The target is PTS lactose/cellobiose transporter subunit IIA, from Bacillota; the binder is an antibody Fv, with each chain numbered sequentially.

Target sequence: MNIHENAFSIILHSGNARSKTMQALQSAREQQFSEADNLLEEAEKEINVAHKVQTEMIQSNARGEEINLSILLIHAQDHLMTAMLAIDLAKEILLLHKDKVQK

Starting design: VH: QVQLVESGGNVVQPGRSLRLSCTASGFTFSKYNMHWVRQAPDKGLEWVAIILTEFGLTFYADSVKGRFTISRDNSKDTLYLQMNSLRAEDTAVYYCAKALTPGYGDQIMDVWGQGTTVTVSS VL: DIQMTQSPSTLSASVGDRVTITCRASQSIEDFLAWYQQKPGKAPKLLIYKADELESGVPSRFSGSGSGTEFTLTISGLQPDDFATYYCQQYYKGFTFGQGTKVEIK

Predicted structure:
């Protein structure tokens, strides 16, 4: 398993998830709720890929394969965790925008 | 209106170096990930490298790792590929390509340049 | 490495035909697949991303489907402008192109 390819895949998918999350919030501010919902759904799909790559590395290590830790891999974990938090918070913010219109 | 123009392709001997440039216009260059992709004569496409907007992180195909360096100069809207220790199998048309949407995670290549030809032969 | 295999390598068809090109991944790539069109002497053009999403300005006669390991590009009502080589590409982990499918006039 290519450790650099795995770290880069996590960074790219997590980064795309964060970008789509921010776009969803912009759409929500413009009351484009269907587009915001679609963008958050896409962000979740991206983050799930990053999770799967991480899980594969953890399972490989559990089977006895060594994983060489690197600064790039550590950076990849930061992106994964922060993107997950951004998605969770954006879902709540989207609900606030929707509630505001329904009043 | 989005345009990418490659330059710097040449005929060189094996073991030599060459630097390619890709000049961008019609979009905010600094906001987009950029790629190099190559195509050997009468062959398919081979991805070469990506450079992200975030921290200038780079990733390379195994076939060029350690020999090629992708870089960018956002003040000149220009992407570069430094190719060292060139081999006959590096002979190809080299394309630059931009990511579809802004953000450091976008991986889809939507706009491509016209290509520049590199020939490595003795 | 995720390997992408296209079939057929070459396809002969007439204007008006419905053509289907298949792309197979060596492991699941979910829907992280793009399709490109390339004409001789020209750069590739993005047609489809996420397996089935049409890029802006691409005619609706192009469609994509599939997920996991098996994907198809379909051209319904082939036009003269569609005679080209088509490449699939995964972007699930790394970036790997299929070997291409040339669509030729019959």
């Amino acid at each position: 398993m290519n450790i650099h390819e795995n770290a880069f895949s996590i960074i790219l998918h997590s980064g795309n998830a964060r970008s789509k999350t921010m776009q969803a919030l912009q759409s929500a501010r413009e009351q484009q709720f269907s587009e915001a919902d679609n963008l958050l759904e896409e962000a979740e799909k991206e983050i799930n890929v990053a999770h799967k790559v991480q899980t594969e590395m953890i399972q490989s290590n559990a089977r006895g394969e060594e994983i060489n830790l690197s600064i790039l891999l550590i950076h990849a974990q930061d992106h994964l965790m922060t993107a997950m938090l951004a998605i969770d918070l954006a879902k709540e913010i989207l609900l606030l925008h929707k509630d505001k219109v329904q009043k | 209106q989005v345009q990418l123009v490659e330059s710097g392709g040449n005929v060189v001997q094996p073991g030599r170096s060459l630097r390619l440039s890709c000049t961008a216009s019609g979009f905010t260059f600094s906001k987009y990930n950029m790629h190099w992709v190559r195509q050997a004569p009468d062959k398919g496409l081979e991805w070469v490298a990506i450079i992200l907007t975030e921290f200038g992180l780079t990733f390379y195909a195994d076939s060029v790792k350690g020999r090629f360096t992708i870089s960018r100069d956002n003040s000149k809207d220009t992407l570069y590929l430094q190719m060292n220790s060139l081999r006959a199998e590096d002979t190809a048309v080299y394309y630059c390509a931009k990511a579809l949407t802004p953000g450091y995670g976008d991986q889809i290549m939507d706009v491509w340049g016209q290509g520049t030809t590199v020939t490595v032969s003795s | 490495d995720i390997q992408m295999t296209q079939s057929p390598s070459t396809l002969s068809a007439s204007v008006g035909d419905r053509v289907t090109i298949t792309c197979r991944a060596s492991q699941s790539i979910e829907d992280f697949l793009a399709w490109y069109q390339q004409k001789p002497g020209k750069a590739p053009k993005l047609l489809i991303y996420k397996a089935d999403e049409l890029e802006s300005g691409v005619p609706s006669r192009f469609s994509g489907s599939g997920s996991g390991t098996e994907f198809t590009l379909t051209i319904s009502g082939l036009q003269p402008d569609d005679f080209a080589t088509y490449y699939c590409q995964q972007y699930y982990k790394g970036f790997t192109f299929g070997q291409g499918t040339k669509v030729e006039i019959k």

No laboratory measurements enter this account: the structures and the effects on binding are all computational predictions. Each mutant is built on the best design so far and compared with it.

### Mutant 1: heavy-chain positions 52 and 104

This mutant combines two heavy-chain swaps, L to W at position 52 and Y to T at position 104. L52 packs against target F8 and L12; Y104 packs against I11, G15 and H79 and hydrogen-bonds to H79. After the two swaps, the affinity for the target is predicted to be much lower, and the best design so far stands. The modelled pose is too uncertain for the new contacts to be read, so the loss cannot be assigned to either swap.

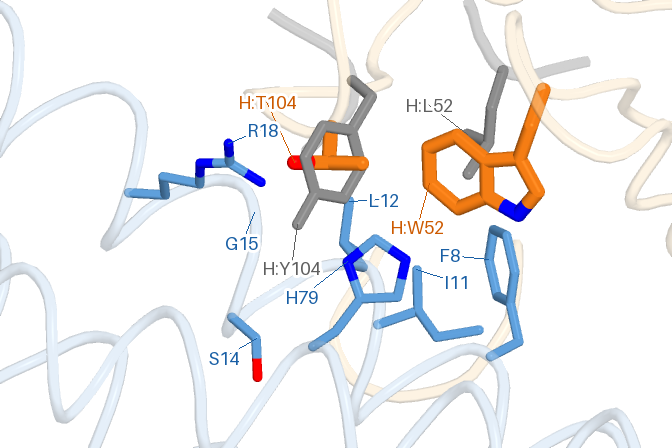
Heavy-chain L52W and Y104T, with the old side chains in gray, the new ones in orange and target residues including F8, L12 and H79 in blue. The close-ups each come from a single predicted structure, whose polar contacts are dashed; some don't hold up in repeat predictions, and the text doesn't count them.

### Mutant 2: heavy-chain positions 55 and 101

Here F becomes E at heavy-chain position 55 and T becomes Y at position 101. F55 packs against target H75, while T101 has no steady contact. For binding to the target, the pair is predicted to be beneficial, and this mutant becomes the best design so far. E55 still packs against H75 and now hydrogen-bonds to it; Y101 touches nothing steadily. Nearby, heavy-chain E54 gains a salt bridge with R18. An acidic side chain probably suits the polar histidine, though the two swaps are not separated.

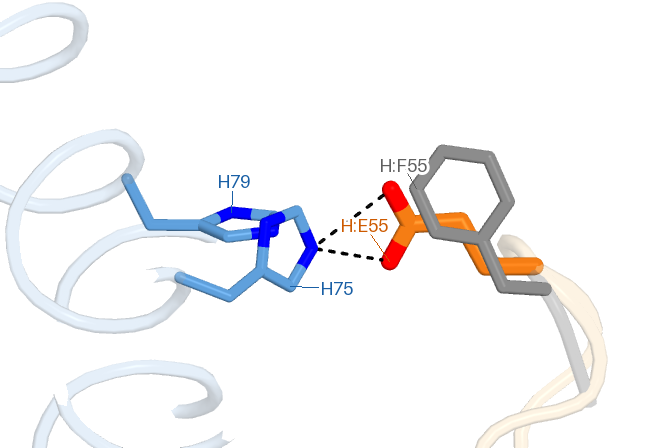
Heavy-chain F55E beside target residues H75 and H79.

### Mutant 3: heavy-chain position 59

The swap is F to I at heavy-chain position 59, where F59 packs against target F8. The F59I variant should bind the target less tightly than the best design so far, which is kept. I59 still packs against F8 and adds H4, but heavy-chain Y104 loses N16 and light-chain K93 loses its hydrogen bond to N6. The missing aromatic ring may matter, although the contacts at position 59 itself do not show a loss.

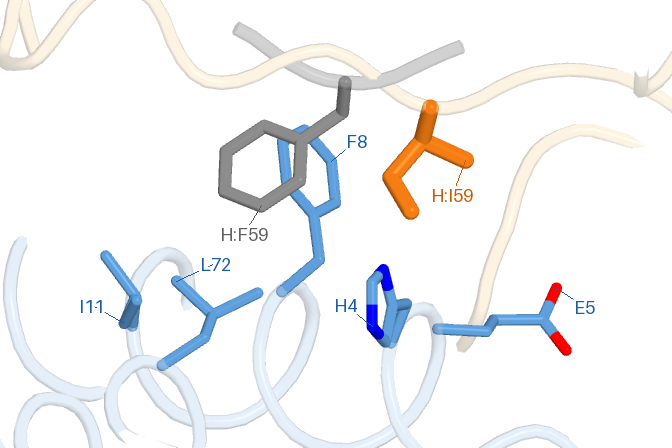
Heavy-chain F59I beside target residues H4, E5 and F8.

### Mutant 4: light-chain position 32

The swap is F to Y at light-chain position 32. F32 packs against target H13, K45, E46 and V49. The predicted ranking marks this swap as affinity-enhancing, and the mutant is carried forward as the best design so far. Y32 keeps its packing on H13, E46 and V49, gives up K45, and gains a hydrogen bond to E46. The added hydroxyl probably helps by giving the ring a polar partner.

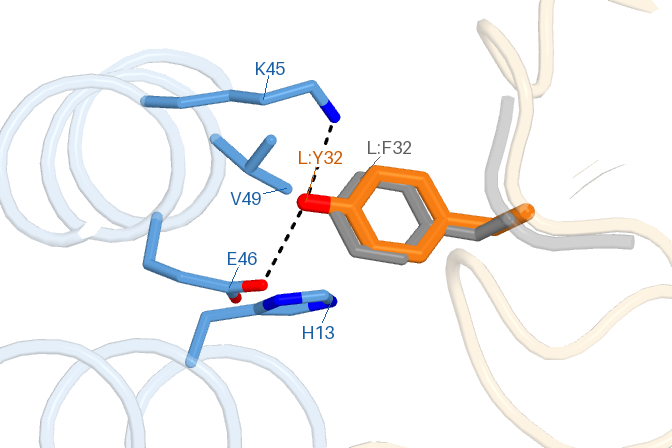
Light-chain F32Y beside target residues H13, K45, E46 and V49.

### Mutant 5: heavy-chain position 57 and light-chain position 32

Two swaps come together: L to F at heavy-chain position 57 and Y to P at light-chain position 32. L57 packs against target I11; Y32 packs against H13, E46 and V49 and hydrogen-bonds to E46. It would seem from the predictions that the pair leaves affinity for the target much lower, so the best design so far is unchanged. F57 packs on F8, L72 and H75 instead, while P32 keeps only H13 and V49. Proline offers neither ring nor hydroxyl, a likely handicap, but the swaps are not tested apart here.

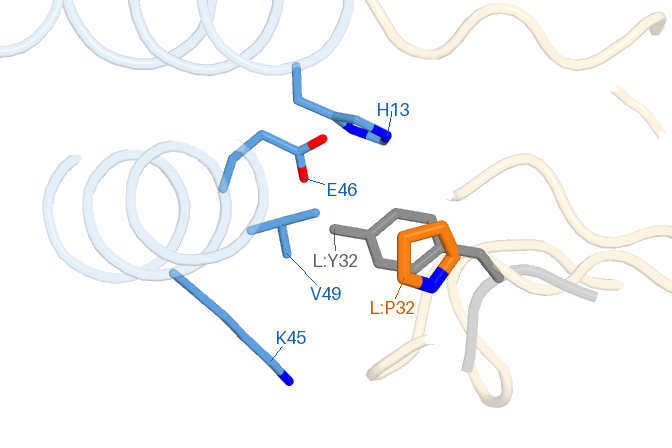
Light-chain Y32P beside target residues H13, K45, E46 and V49.

### Mutant 6: heavy-chain position 105

The swap is G to S at heavy-chain position 105, where the backbone of G105 hydrogen-bonds to target N16. After this swap, the affinity for the target is predicted to be lower, and the best design so far stays in place. S105 makes only marginal contact with N16. Heavy-chain E55 and Y104 both pick up contacts with H79, yet these do not appear to compensate. Even a small added side chain may disturb the backbone's place here.

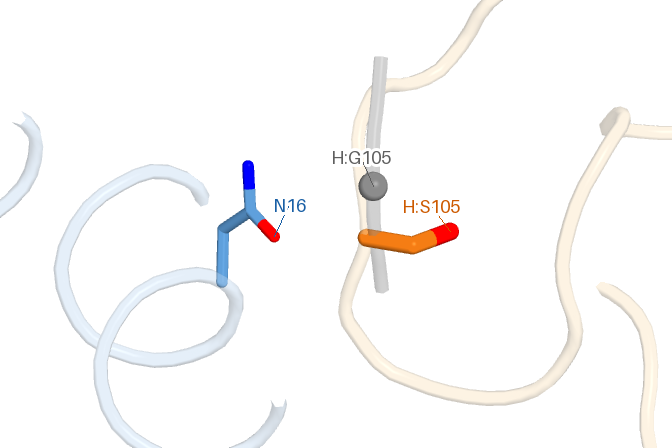
Heavy-chain G105S beside target residue N16.

### Mutant 7: light-chain positions 31 and 91

This mutant joins two light-chain swaps, D to G at position 31 and Y to F at position 91. D31 forms a salt bridge with target K45; Y91 only grazes H13. For binding to the target, the pair is predicted to be detrimental, and it is not carried forward. G31 has no steady contact, and F91 grazes H13 much as before. Losing the negative charge opposite K45 is the likelier cause, though Y91F cannot be excluded.

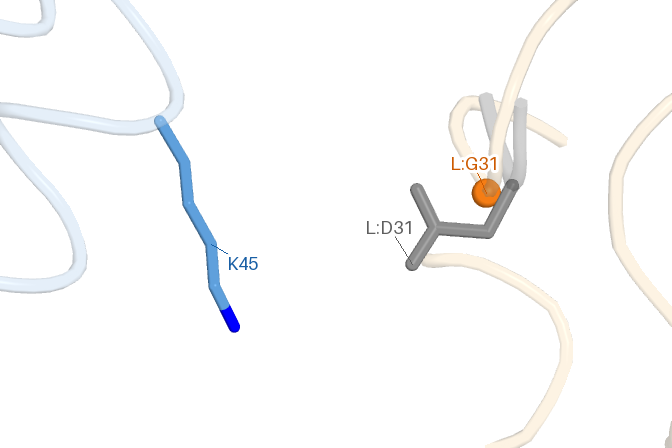
Light-chain D31G beside target residue K45.

### Mutant 8: heavy-chain position 54 and light-chain position 31

Here E becomes L at heavy-chain position 54 and D becomes G at light-chain position 31. E54 forms a salt bridge with target R18, and D31 forms one with K45. The double variant should bind the target less tightly than the best design so far, which remains the reference. L54 packs against H79, G31 touches nothing steadily, and heavy-chain Y104 loses L12. Two charge pairs vanish at once, which probably costs more than the new packing returns; their shares are unknown.

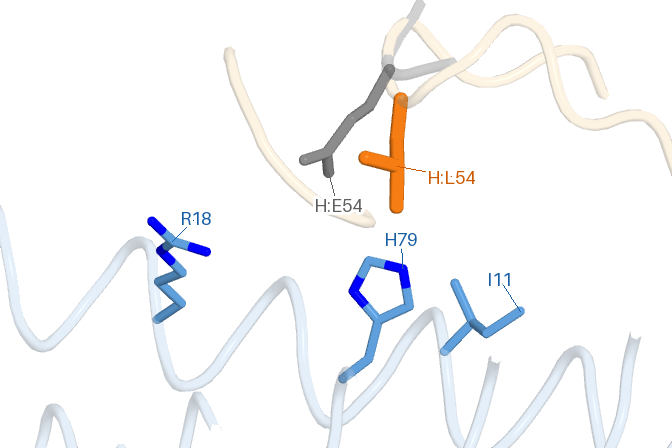
Heavy-chain E54L beside target residues I11, R18 and H79.

### Mutant 9: heavy-chain position 105

The swap is G to D at heavy-chain position 105, whose backbone hydrogen-bonds to target N16. The predicted ranking marks it as affinity-reducing, and the best design so far is retained. D105 loses N16 but gains a salt bridge with K20 and a hydrogen bond to Q23. Those gains look favorable on paper, so the contacts do not explain the result; a side chain of any size may simply fit poorly.

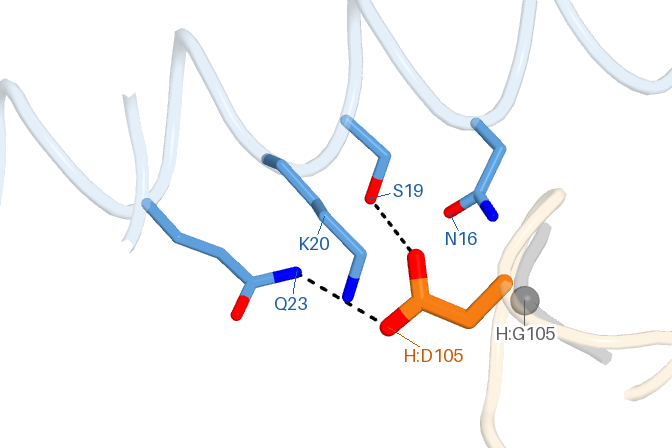
Heavy-chain G105D beside target residues N16, K20 and Q23.

### Mutant 10: light-chain position 95

The swap is F to S at light-chain position 95, where F95 lies at the margin of target F8 and L12. It would seem from the predictions that this swap leaves affinity for the target lower, and the mutant is dropped. S95 has no steady contact, heavy-chain E54 loses R18, and light-chain K93 loses S9. Small, polar serine probably cannot replace the greasy surface of phenylalanine beside F8 and L12.

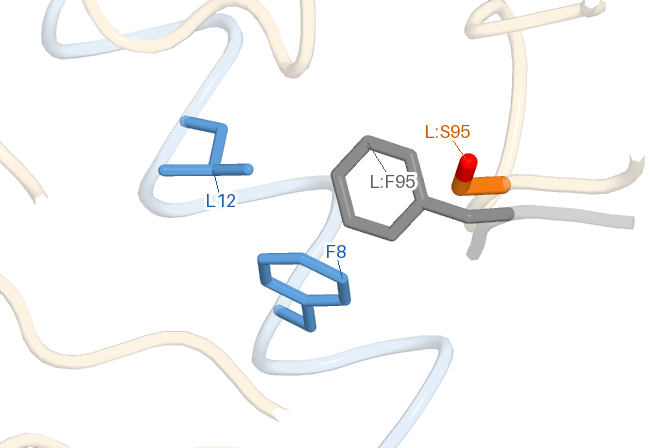
Light-chain F95S beside target residues F8 and L12.

### Mutant 11: heavy-chain position 52

The swap is L to R at heavy-chain position 52, where L52 packs against target L12. After this swap, the affinity for the target is predicted to be much lower, and the best design so far holds. R52 finds no steady contact. Around it, heavy-chain E54 loses its salt bridge with R18, E55 its packing on H75, and Y104 its packing on L12. A positive charge is probably unwelcome at this position.

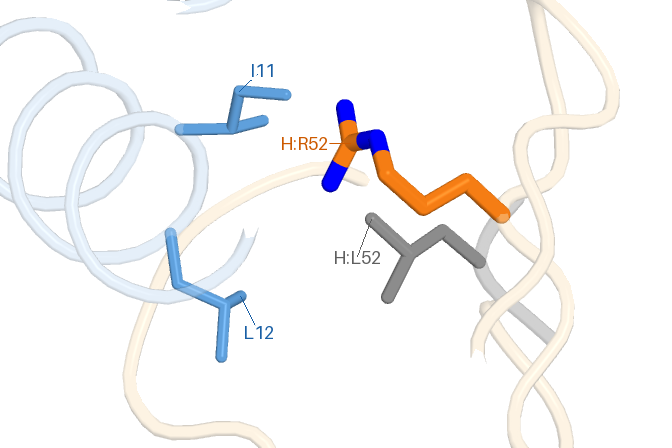
Heavy-chain L52R beside target residues I11 and L12.

### Mutant 12: heavy-chain position 104

The swap is Y to E at heavy-chain position 104. Y104 packs against target L12, G15 and N16. For binding to the target, this swap is predicted to be detrimental, and it is left behind. E104 keeps G15 and gains a salt bridge with R18, but heavy-chain E54 loses its own bridge to that same residue. The charge gain is therefore partly an exchange, and the lost aromatic packing probably tells.

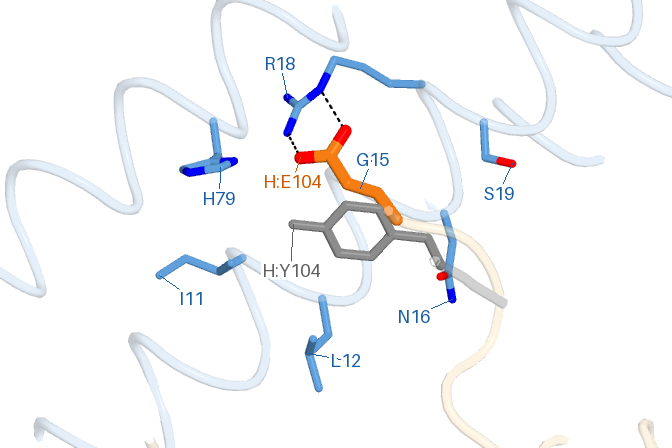
Heavy-chain Y104E beside target residues L12, G15, N16 and R18.

### Mutant 13: heavy-chain positions 54 and 104

Two heavy-chain swaps are made, E to D at position 54 and Y to K at position 104. E54 forms a salt bridge with target R18; Y104 packs against L12, G15 and N16. The double variant should bind the target less tightly than the best design so far, which stands. D54 has no steady contact, and K104 packs on G15 and H79 with its positive charge close to that of R18. Repulsion there is a plausible cost, but the two swaps are not separated.

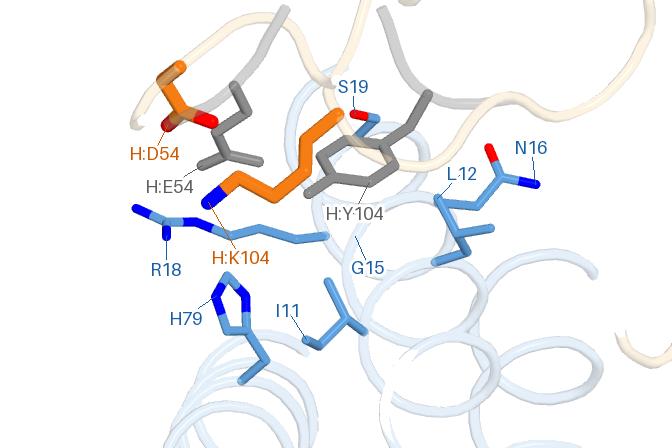
Heavy-chain E54D and Y104K beside target residues L12, G15, R18 and H79.

### Mutant 14: heavy-chain positions 52 and 100

Here L becomes E at heavy-chain position 52 and L becomes K at position 100. L52 packs against target L12, while L100 has no steady contact. The predicted ranking marks the pair as affinity-enhancing, and the mutant becomes the best design so far. E52 packs on F8; K100 still touches nothing steadily. Heavy-chain E55 and Y104 gain contacts with H79, although E54 loses R18 and G105 loses N16. The added polar contact at H79 may help, but neither swap can claim the gain alone.

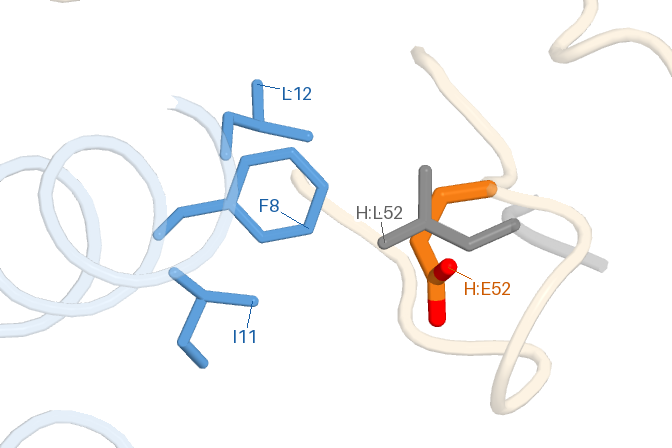
Heavy-chain L52E beside target residues F8, I11 and L12.

### Mutant 15: light-chain position 94

The swap is G to W at light-chain position 94, where G94 only brushes target E5. It would seem from the predictions that this swap leaves affinity for the target lower, and the best design so far is kept. W94 packs on E5 and F8, and its backbone hydrogen-bonds to S9. Meanwhile heavy-chain L57 loses I11 and L72, and F59 trades E5 for L72. The bulky ring probably gains its contacts at its neighbors' expense.

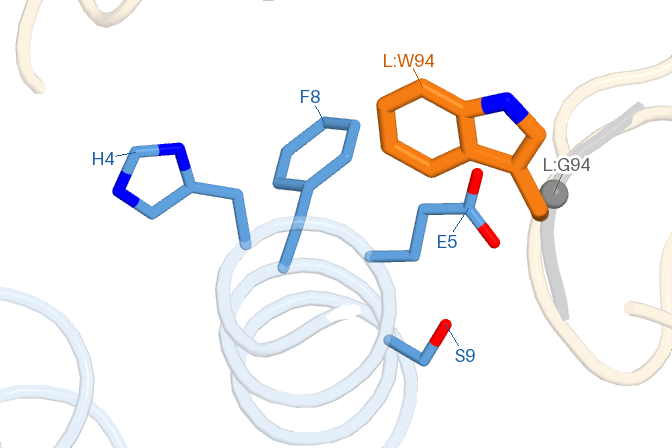
Light-chain G94W beside target residues E5, F8 and S9.

### Mutant 16: heavy-chain position 59 and light-chain position 92

This mutant pairs F to A at heavy-chain position 59 with Y to S at light-chain position 92. F59 packs against target H4, E5 and F8; Y92 packs on V49, and its backbone hydrogen-bonds to S9 and H13. After the two swaps, the affinity for the target is predicted to be lower, and the pair is not adopted. A59 keeps only F8, and S92 only the backbone bond to H13. Losing two large aromatic side chains probably strips away packing, in shares that remain unknown.

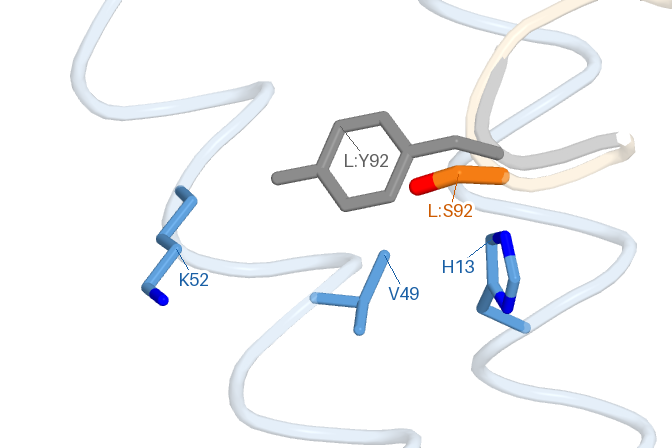
Light-chain Y92S beside target residues H13, V49 and K52.

### Mutant 17: heavy-chain position 104

The swap is Y to I at heavy-chain position 104, where Y104 packs against target L12, G15, N16 and H79. For binding to the target, it is predicted to be detrimental, and the best design so far stays as it is. I104 packs only on I11 and G15. Heavy-chain E54 regains R18, but D106 loses its hydrogen bond to N16. Isoleucine is greasy but lacks the aromatic ring, which probably limits its reach across this mixed surface.

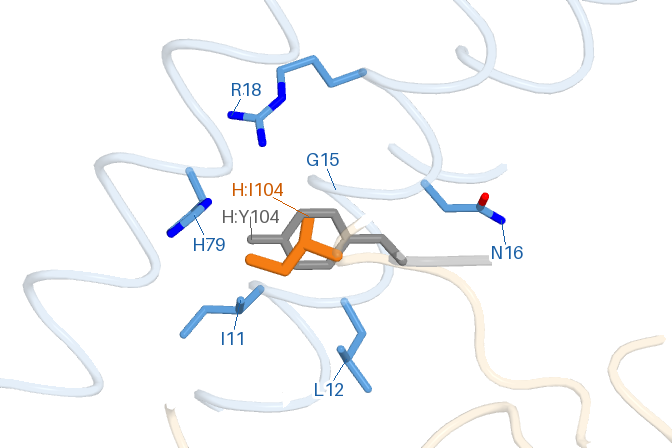
Heavy-chain Y104I beside target residues I11, L12, G15, N16 and H79.

### The overall best design

The overall best is mutant 14, which carries E52, E55, K100 and Y101 in the heavy chain and Y32 in the light chain. It is predicted to bind far more tightly than the starting design.

Final design: VH: QVQLVESGGNVVQPGRSLRLSCTASGFTFSKYNMHWVRQAPDKGLEWVAIIETEEGLTFYADSVKGRFTISRDNSKDTLYLQMNSLRAEDTAVYYCAKAKYPGYGDQIMDVWGQGTTVTVSS VL: DIQMTQSPSTLSASVGDRVTITCRASQSIEDYLAWYQQKPGKAPKLLIYKADELESGVPSRFSGSGSGTEFTLTISGLQPDDFATYYCQQYYKGFTFGQGTKVEIK

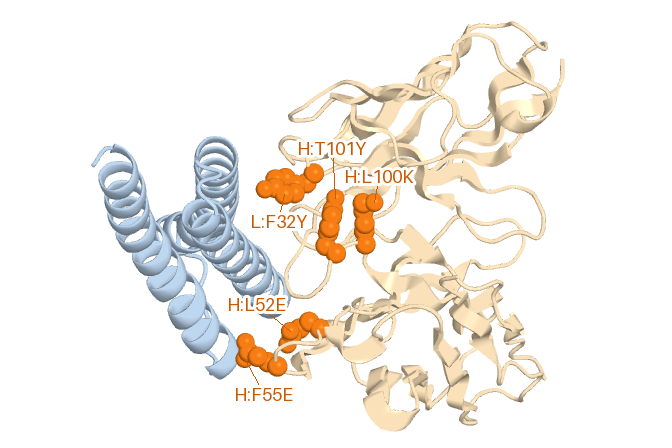
The whole final complex, with the target in pale blue, the binder in pale orange and the side chains that differ from the start as orange spheres.

### What this target wants from a binder

The predictions favor aromatic side chains at the center of the interface. Heavy-chain Y104 spans L12, G15, N16 and H79, and T, E, K and I all rank lower there, though T and K are tried only alongside other swaps. Heavy-chain F59 is preferred to I, and probably to A. Light-chain F95 is preferred to S, and light-chain Y32, which joins packing to hydrogen bonding, to F.

Charge should complement the target. Light-chain D31 faces K45, and both mutants that lose it rank lower, each with a second swap. Heavy-chain E55 suits H75 and H79, with its credit shared with Y101. At heavy-chain position 52, R is strongly disfavored, while E is accepted in a winning pair. The bridge from heavy-chain E54 to R18 seems dispensable, since the best design lacks it.

Glycine is favored at heavy-chain position 105 and light-chain position 94. The bond from G105 to N16 is also absent from the best design, so the preference may concern space more than that contact. The predictions advise against bulk at light-chain position 94, positive charge at heavy-chain positions 52 and 104, and judging a swap by its new contacts alone.